The starting design was a 66-residue minibinder, modelled with its second and third helices lying against an HTH marR-type domain-containing protein from Pseudoclostridium thermosuccinogenes. All structures and outcomes here are computed predictions, and none was checked at the bench.

Target: MDTIDNAEITEELMDLIPQLNKLFYHSIERTDSCLLPPTHMRVLITLIKCGTMNVTNIAGHMGIQRQQLTKILDTLSDKKLICRTENPENRRLILISITEEGKSYIKNMIRKKAEIFSEFLNTLTDEDKKTLMRSIQILKSHLVKERLLPML

Starting design: FMEEVRQAFLRLARSVTDVEEYVARVFRLSDELFELVPPGDYSEFFDYAAEANRAFFKKNREARRQ

Structure prediction before any mutation:
Amino acid sequence: MDTIDNAEITEELMDLIPQLNKLFYHSIERTDSCLLPPTHMRVLITLIKCGTMNVTNIAGHMGIQRQQLTKILDTLSDKKLICRTENPENRRLILISITEEGKSYIKNMIRKKAEIFSEFLNTLTDEDKKTLMRSIQILKSHLVKERLLPML
Amino acid sequence: FMEEVRQAFLRLARSVTDVEEYVARVFRLSDELFELVPPGDYSEFFDYAAEANRAFFKKNREARRQ
């Protein structure tokens, strides 16, 4: 067993990802009846980070199909978390912007997520925290680009 | 309704053999179904996703043993 198989790592991540989502959504389920799927939240976060974008750029940034993104944008627009406008320089291009309601939603969710994870992290030894940080840094620089975590 | 969600996840796990294809499709399925899940059932929803992932990788390991 000198070599760890990529399939073994993938299996462990796929076991972990639903458990993390369960932790998050279970903890806030009682306080917020308007919960978004992880991918929908990632669209809003992308718009906060990058500003107003066209649909093609959002899809490329997130690594998802345009058809899937269009459905997500319809949902977010119906909830008034984004808006669509025409590009003043090219009226055939549609620009997507996050609304103030969308910004407030994400800010609130990030705060709640941080509180949940802080309680867990406080149970770890310093050694375990160092190992966890190193593993996370590796994932962020290499494996996240491999589509294993883009939906978190 | 939630049993139908569980079976949709399990059908995907049974029908796909390629790991990368499964990962992409299970996340897409999860995103599409989550909107239909009633408040209060989200934990059950993610349990079913985890069940499907475990079933897929069990099948994958068995196929790799040859």

From binder helix 2, Val19, Val23 and Phe27 covered a patch formed by the target's Thr10, Met14, Ile17 and Met151, while Phe34 lay against target Tyr25 and Pro37. The following loop hydrogen-bonded to target Glu29. Helix 3 ran along the target from Tyr25 back to Thr10, presenting Tyr42, Phe46, Ala50, Asn53 and Phe57, with salt bridges to target Lys22, Glu11 and Asp5. Each trial changed the parent, meaning the best binder up to that point.

Trial 1 made D31Y+G40A+F57Y, after which the target was predicted to be bound worse than by the parent. Binder Asp31 had grazed target Thr39 and Gln68, Gly40 had made a backbone hydrogen bond to target Glu29, and Phe57 had covered target Thr10, Glu11 and Met14. The variant could not be placed reliably, so no single change could be blamed.

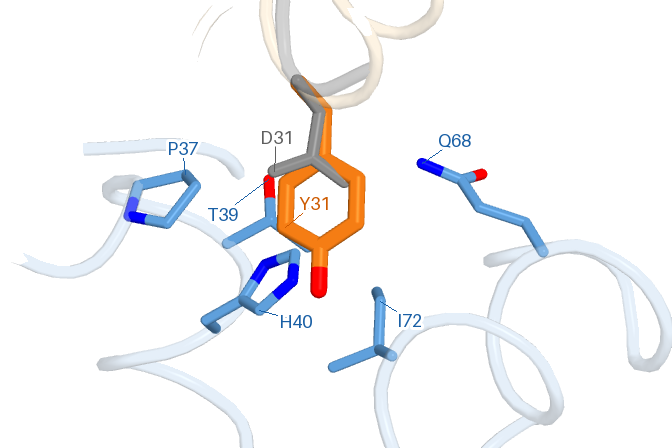
D31Y laid onto the parent's pose near target Thr39, His40 and Gln68, with the old side chain gray, the new one orange and target residues blue. Throughout, dashed lines are the polar contacts of just the one model drawn; the description keeps to bonds found in a majority of the models.

In trial 2, the predicted effect of D31S was that binding got neither stronger nor weaker. The serine gave up the aspartate's faint contacts, and binder Phe34 slipped off target Pro37, apparently at little cost.

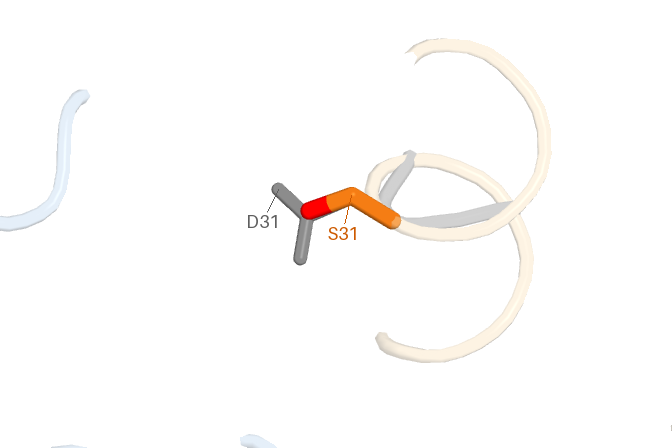
D31S with the old binder laid onto the new pose and no target residue near enough to draw.

The F57W variant in trial 3 was a drop, predicted to bind worse. Where the phenylalanine had fitted against target Thr10, Glu11 and Met14, tryptophan left the binder without a dependable pose. Perhaps the site had no room for a larger ring, which would also fit the tyrosine in trial 1.

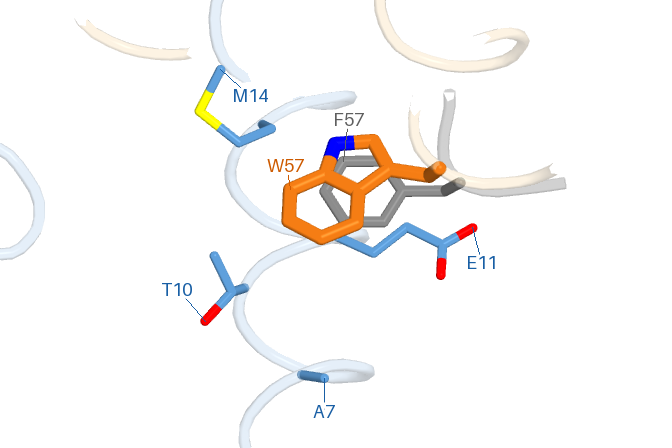
F57W beside target Ala7, Thr10, Glu11 and Met14.

From what the model said in trial 4, D41M likely had no effect on binding. The loop residue's backbone hydrogen bond to target Glu29 faded to a light touch, while binder Arg54 gained a salt bridge to target Asp15. The two may have offset each other.

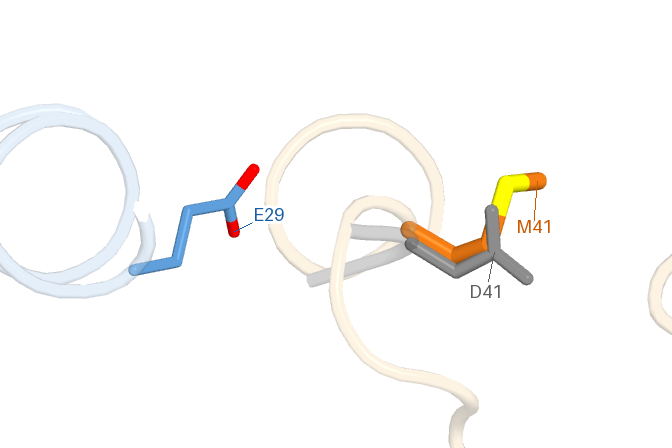
D41M beside target Glu29.

Trial 5, V23I+Y42N+A50L, was likely a wash. Binder Ile23 met target Met14 as the valine had. Asn42 lost the tyrosine's contact with target Leu35, but stayed on Tyr25 and added a hydrogen bond to Glu29. Binder Leu50 reached beyond target Pro18 to Asp15 and Gln19. The extra contacts did not add up to a better design.

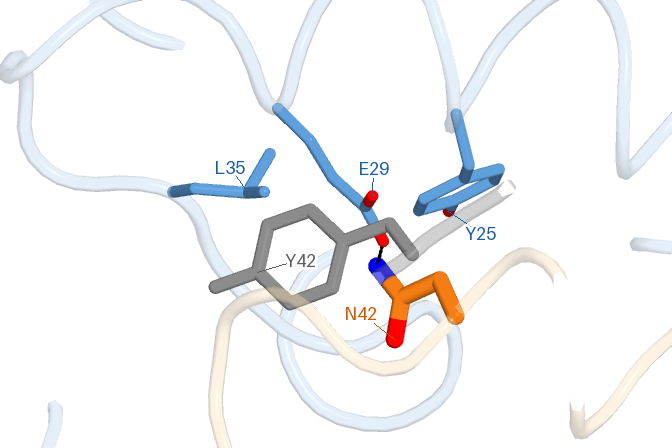
Y42N among target Tyr25, Glu29 and Leu35.

Following P39K in trial 6, the target was expected to be bound about as well as by the parent. This loop proline had only brushed target Glu29, and the lysine found no lasting partner, despite its opposite charge.

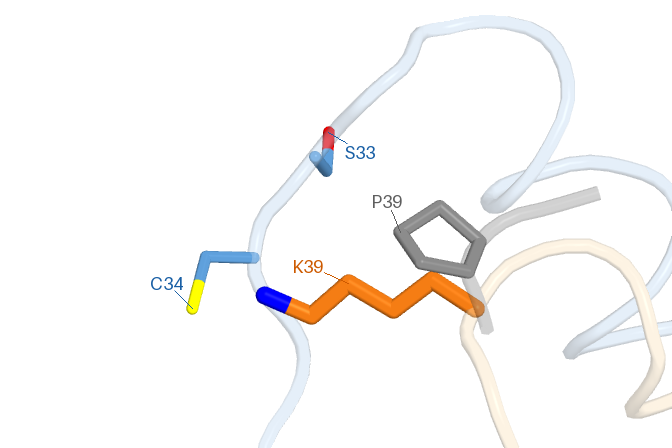
P39K near target Ser33 and Cys34.

The predicted effect of D31S+F34E+R64K in trial 7 was stronger binding, and this variant became the parent. Binder Glu34 left target Tyr25, lay along Pro37 and Pro38, and hydrogen-bonded to both the backbone and side chain of Thr39. That threonine sits near the start of a helix, where exposed backbone amides tend to welcome a carboxylate. Binder Ser31 gained a backbone hydrogen bond to target Gln68, while Lys64 only skimmed target Asp5 and Ala7 in place of the arginine's salt bridge. Binder Ser43 also picked up target His26 and Glu29, and Phe46 reached target Pro38. Since D31S alone had been neutral, Glu34 was a plausible source of the gain, but it was never isolated.

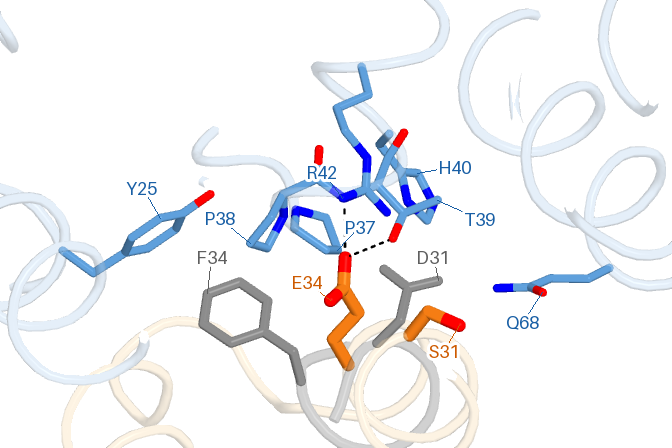
F34E and D31S near target Pro37, Pro38, Thr39 and Gln68.

Trial 8's N53K variant was one to drop, with far worse predicted binding. Binder Asn53 had rested on target Met14 and hydrogen-bonded to its backbone, and with lysine no trustworthy pose emerged. A long, charged side chain probably could not replace a short amide at such close range.

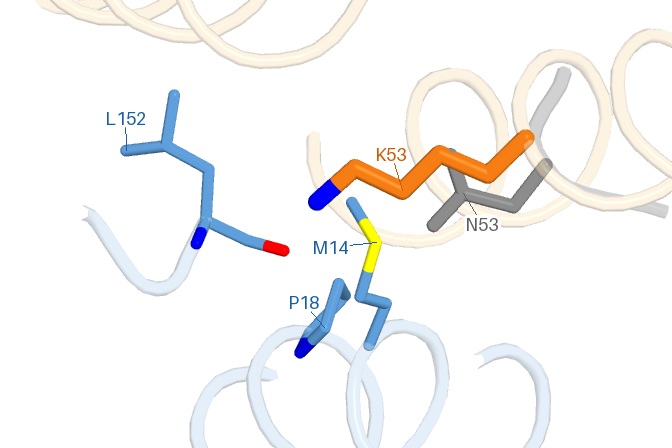
N53K near target Met14, Pro18 and Leu152.

According to the model, N60F in trial 9 likely enhanced binding, and it was carried forward. The asparagine, late in helix 3, had made no consistent contact, whereas the phenylalanine settled onto target Ala7. Covering that small nonpolar side chain presumably extended the hydrophobic interface. Binder Val19 also regained target Thr10, and Ser43 swapped packing against target His26 for a hydrogen bond.

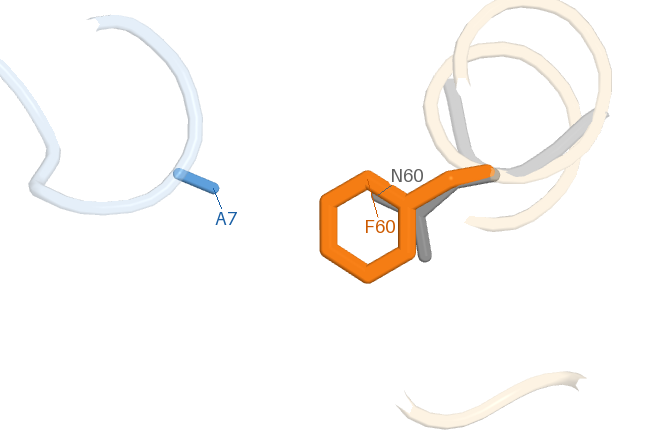
N60F beside target Ala7.

In trial 10, S31L+E35H+F46L was likely a large setback. Binder Leu31 lost the hydrogen bond to target Gln68, although His35, replacing a glutamate that had hardly engaged, made its own and lay against target Thr39 and Ile72. Binder Leu46 kept target Asn21 and Lys22 but lost Pro18, Tyr25 and Pro38. Binder Glu34 traded its bond to the target's Thr39 backbone for a salt bridge with Arg42, and the binder's Tyr42 let go of target Glu29 and Leu35. Losing the central ring at 46 was a reasonable suspect, though the changes came together.

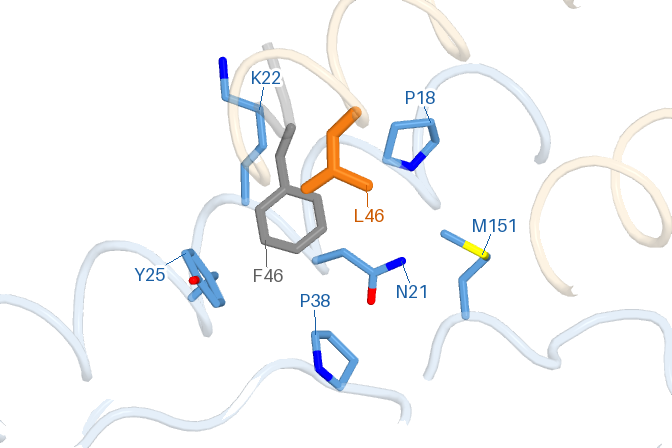
F46L among target Pro18, Asn21, Lys22, Tyr25 and Pro38.

After S43D in trial 11, the target was predicted to be bound worse than by the parent. The serine had hydrogen-bonded to target His26 and Glu29. Aspartate kept the His26 bond but put a negative charge close to Glu29, and the neighbouring binder Tyr42 lost target Glu29 and Leu35. Repulsion between the carboxylates probably loosened this end of helix 3.

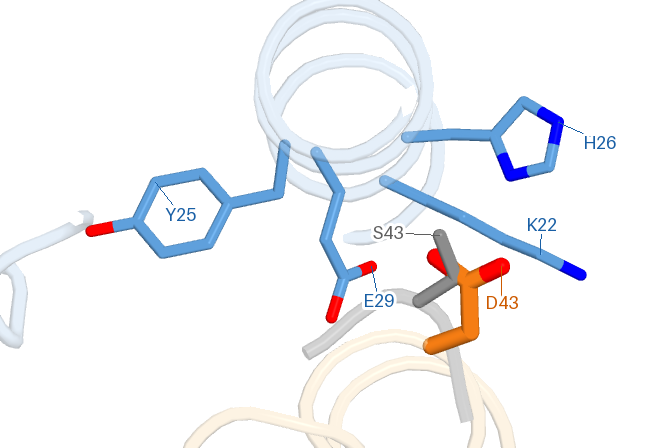
S43D near target Lys22, His26 and Glu29.

For trial 12, the predicted effect of S30Q+E34F+S43D was weaker binding. Binder Gln30 reached target Met151, where the serine had had no regular partner. Phe34 met target Tyr25 and Pro38 but could not make the glutamate's hydrogen bonds to Thr39. Asp43 again lacked the serine's bonds to target Glu29, and binder Tyr42 again lost contacts. Because S43D had been unfavourable alone, this did not settle the value of Glu34.

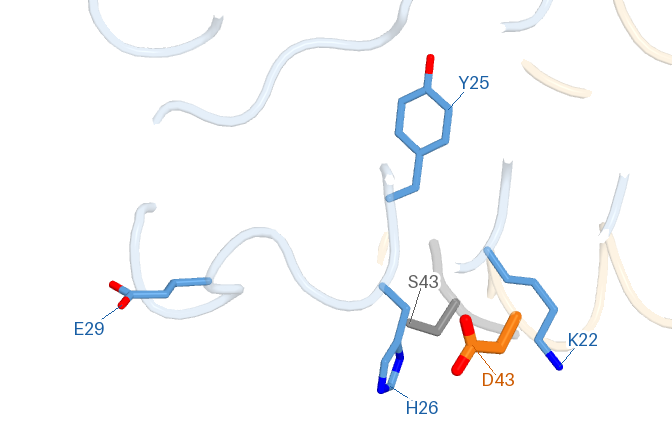
S43D among target Lys22, Tyr25, His26 and Glu29.

The F1M variant of trial 13 was a keeper, predicted to bind better, and it became the parent. Neither residue at the binder's N-terminus held any contact with the target, so the contacts did not explain the gain.

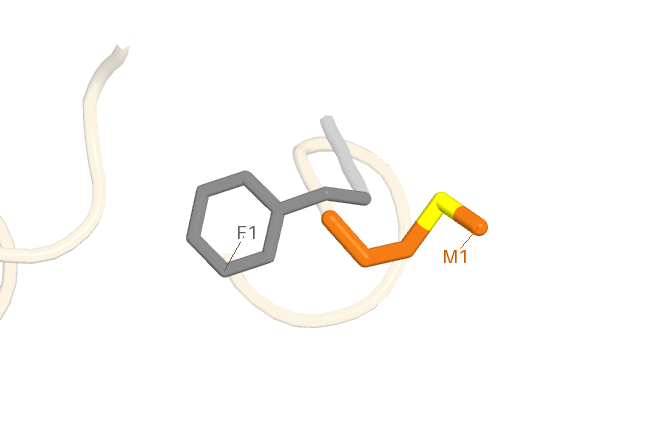
F1M, with no target residue close enough to show.

Going by the model, V26A in trial 14 likely left binding unchanged. Valine and alanine both only grazed target Met14, suggesting that this helix 2 position bore little of the load.

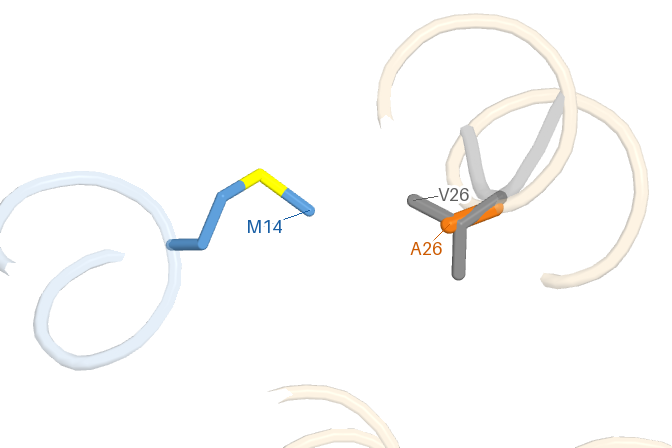
V26A near target Met14.

G40Y, in trial 15, was likely a setback. Both loop residues made only glancing contact with target Glu29, but binder Ser43 lost a hydrogen bond to it. Glycine allows backbone angles that other residues resist, so replacing it may have shifted the loop. Alanine here had also been part of the losing variant in trial 1.

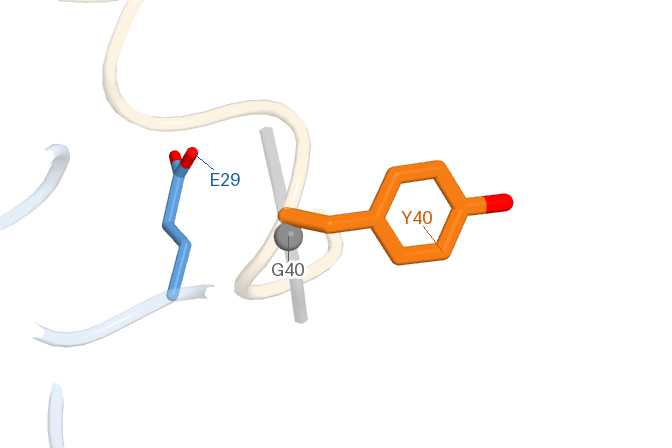
G40Y beside target Glu29.

With E44A in trial 16, the target was expected to be bound about as well as by the parent. Neither side chain at this helix 3 position engaged the target, so there was apparently little to lose.

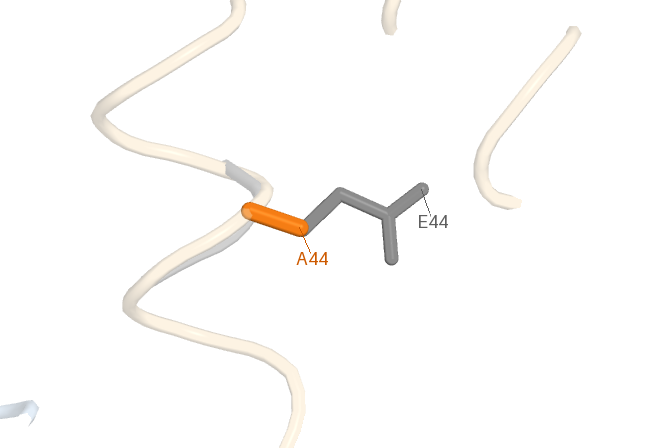
E44A, with no target residue within drawing distance.

The computed effect of F46Y in trial 17 was that binding got weaker. The tyrosine kept target Pro18, Asn21, Lys22 and Tyr25 but lost Pro38. Binder Glu34 also came off target Pro37, and Tyr42 off target Leu35. The added hydroxyl may have been enough to disturb a snug site.

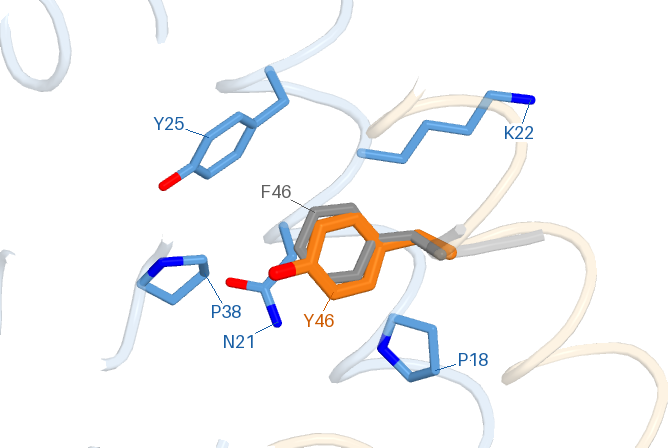
F46Y among target Pro18, Asn21, Lys22, Tyr25 and Pro38.

The F46H+D47P+A50S variant in trial 18 was a drop, with far worse predicted binding and no credible pose. It replaced the binder's central phenylalanine, the aspartate paired with target Lys22 and the alanine against target Pro18. Proline could have disrupted helix 3, and the other changes made its face more polar, but their shares could not be separated.

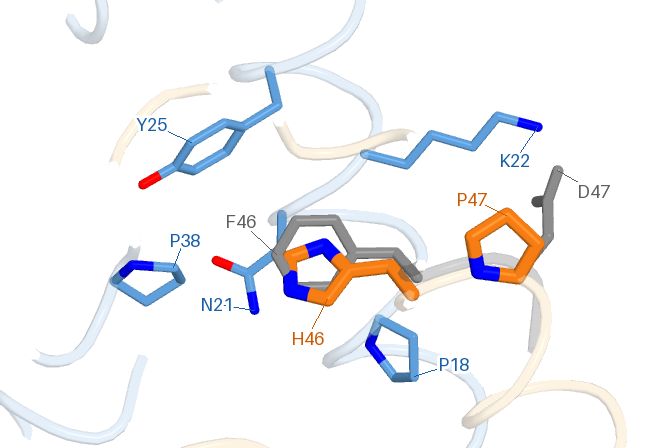
F46H and D47P laid onto the parent's pose near target Pro18, Asn21, Lys22 and Tyr25.

The best design overall came from trial 13 and carried F1M+D31S+F34E+N60F+R64K. It was predicted to bind far better than the start, with a confidently modelled interface in which binder Lys64 did pair with target Asp5.

Final design: MMEEVRQAFLRLARSVTDVEEYVARVFRLSSELEELVPPGDYSEFFDYAAEANRAFFKKFREAKRQ

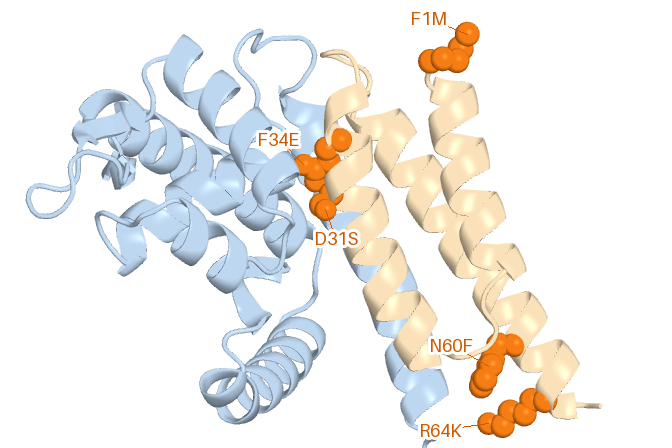
The final complex, with the target pale blue, the binder pale orange and the changed side chains as orange spheres.

For this target, the predictions favoured a hydrophobic face held in place by short polar contacts. Phenylalanine suited binder position 46 between target Pro18, Tyr25 and Pro38, position 57 over target Thr10 and Met14, and position 60 on target Ala7, with Val19, Val23 and Phe27 completing the nonpolar patch. The preferred polar residues were Asn53 at the target's Met14 backbone, Ser43 at target His26 and Glu29, and, less certainly, Glu34 at target Thr39. Binder Asp47, Arg54, Arg61 and Lys64 complemented the target's Lys22, Asp15, Glu11 and Asp5. The predictions went against replacing the binder's Phe46 or Gly40, enlarging its Phe57, or placing a lysine at 53 or an acid at 43, while positions 26, 39, 41 and 44 tolerated the changes tried.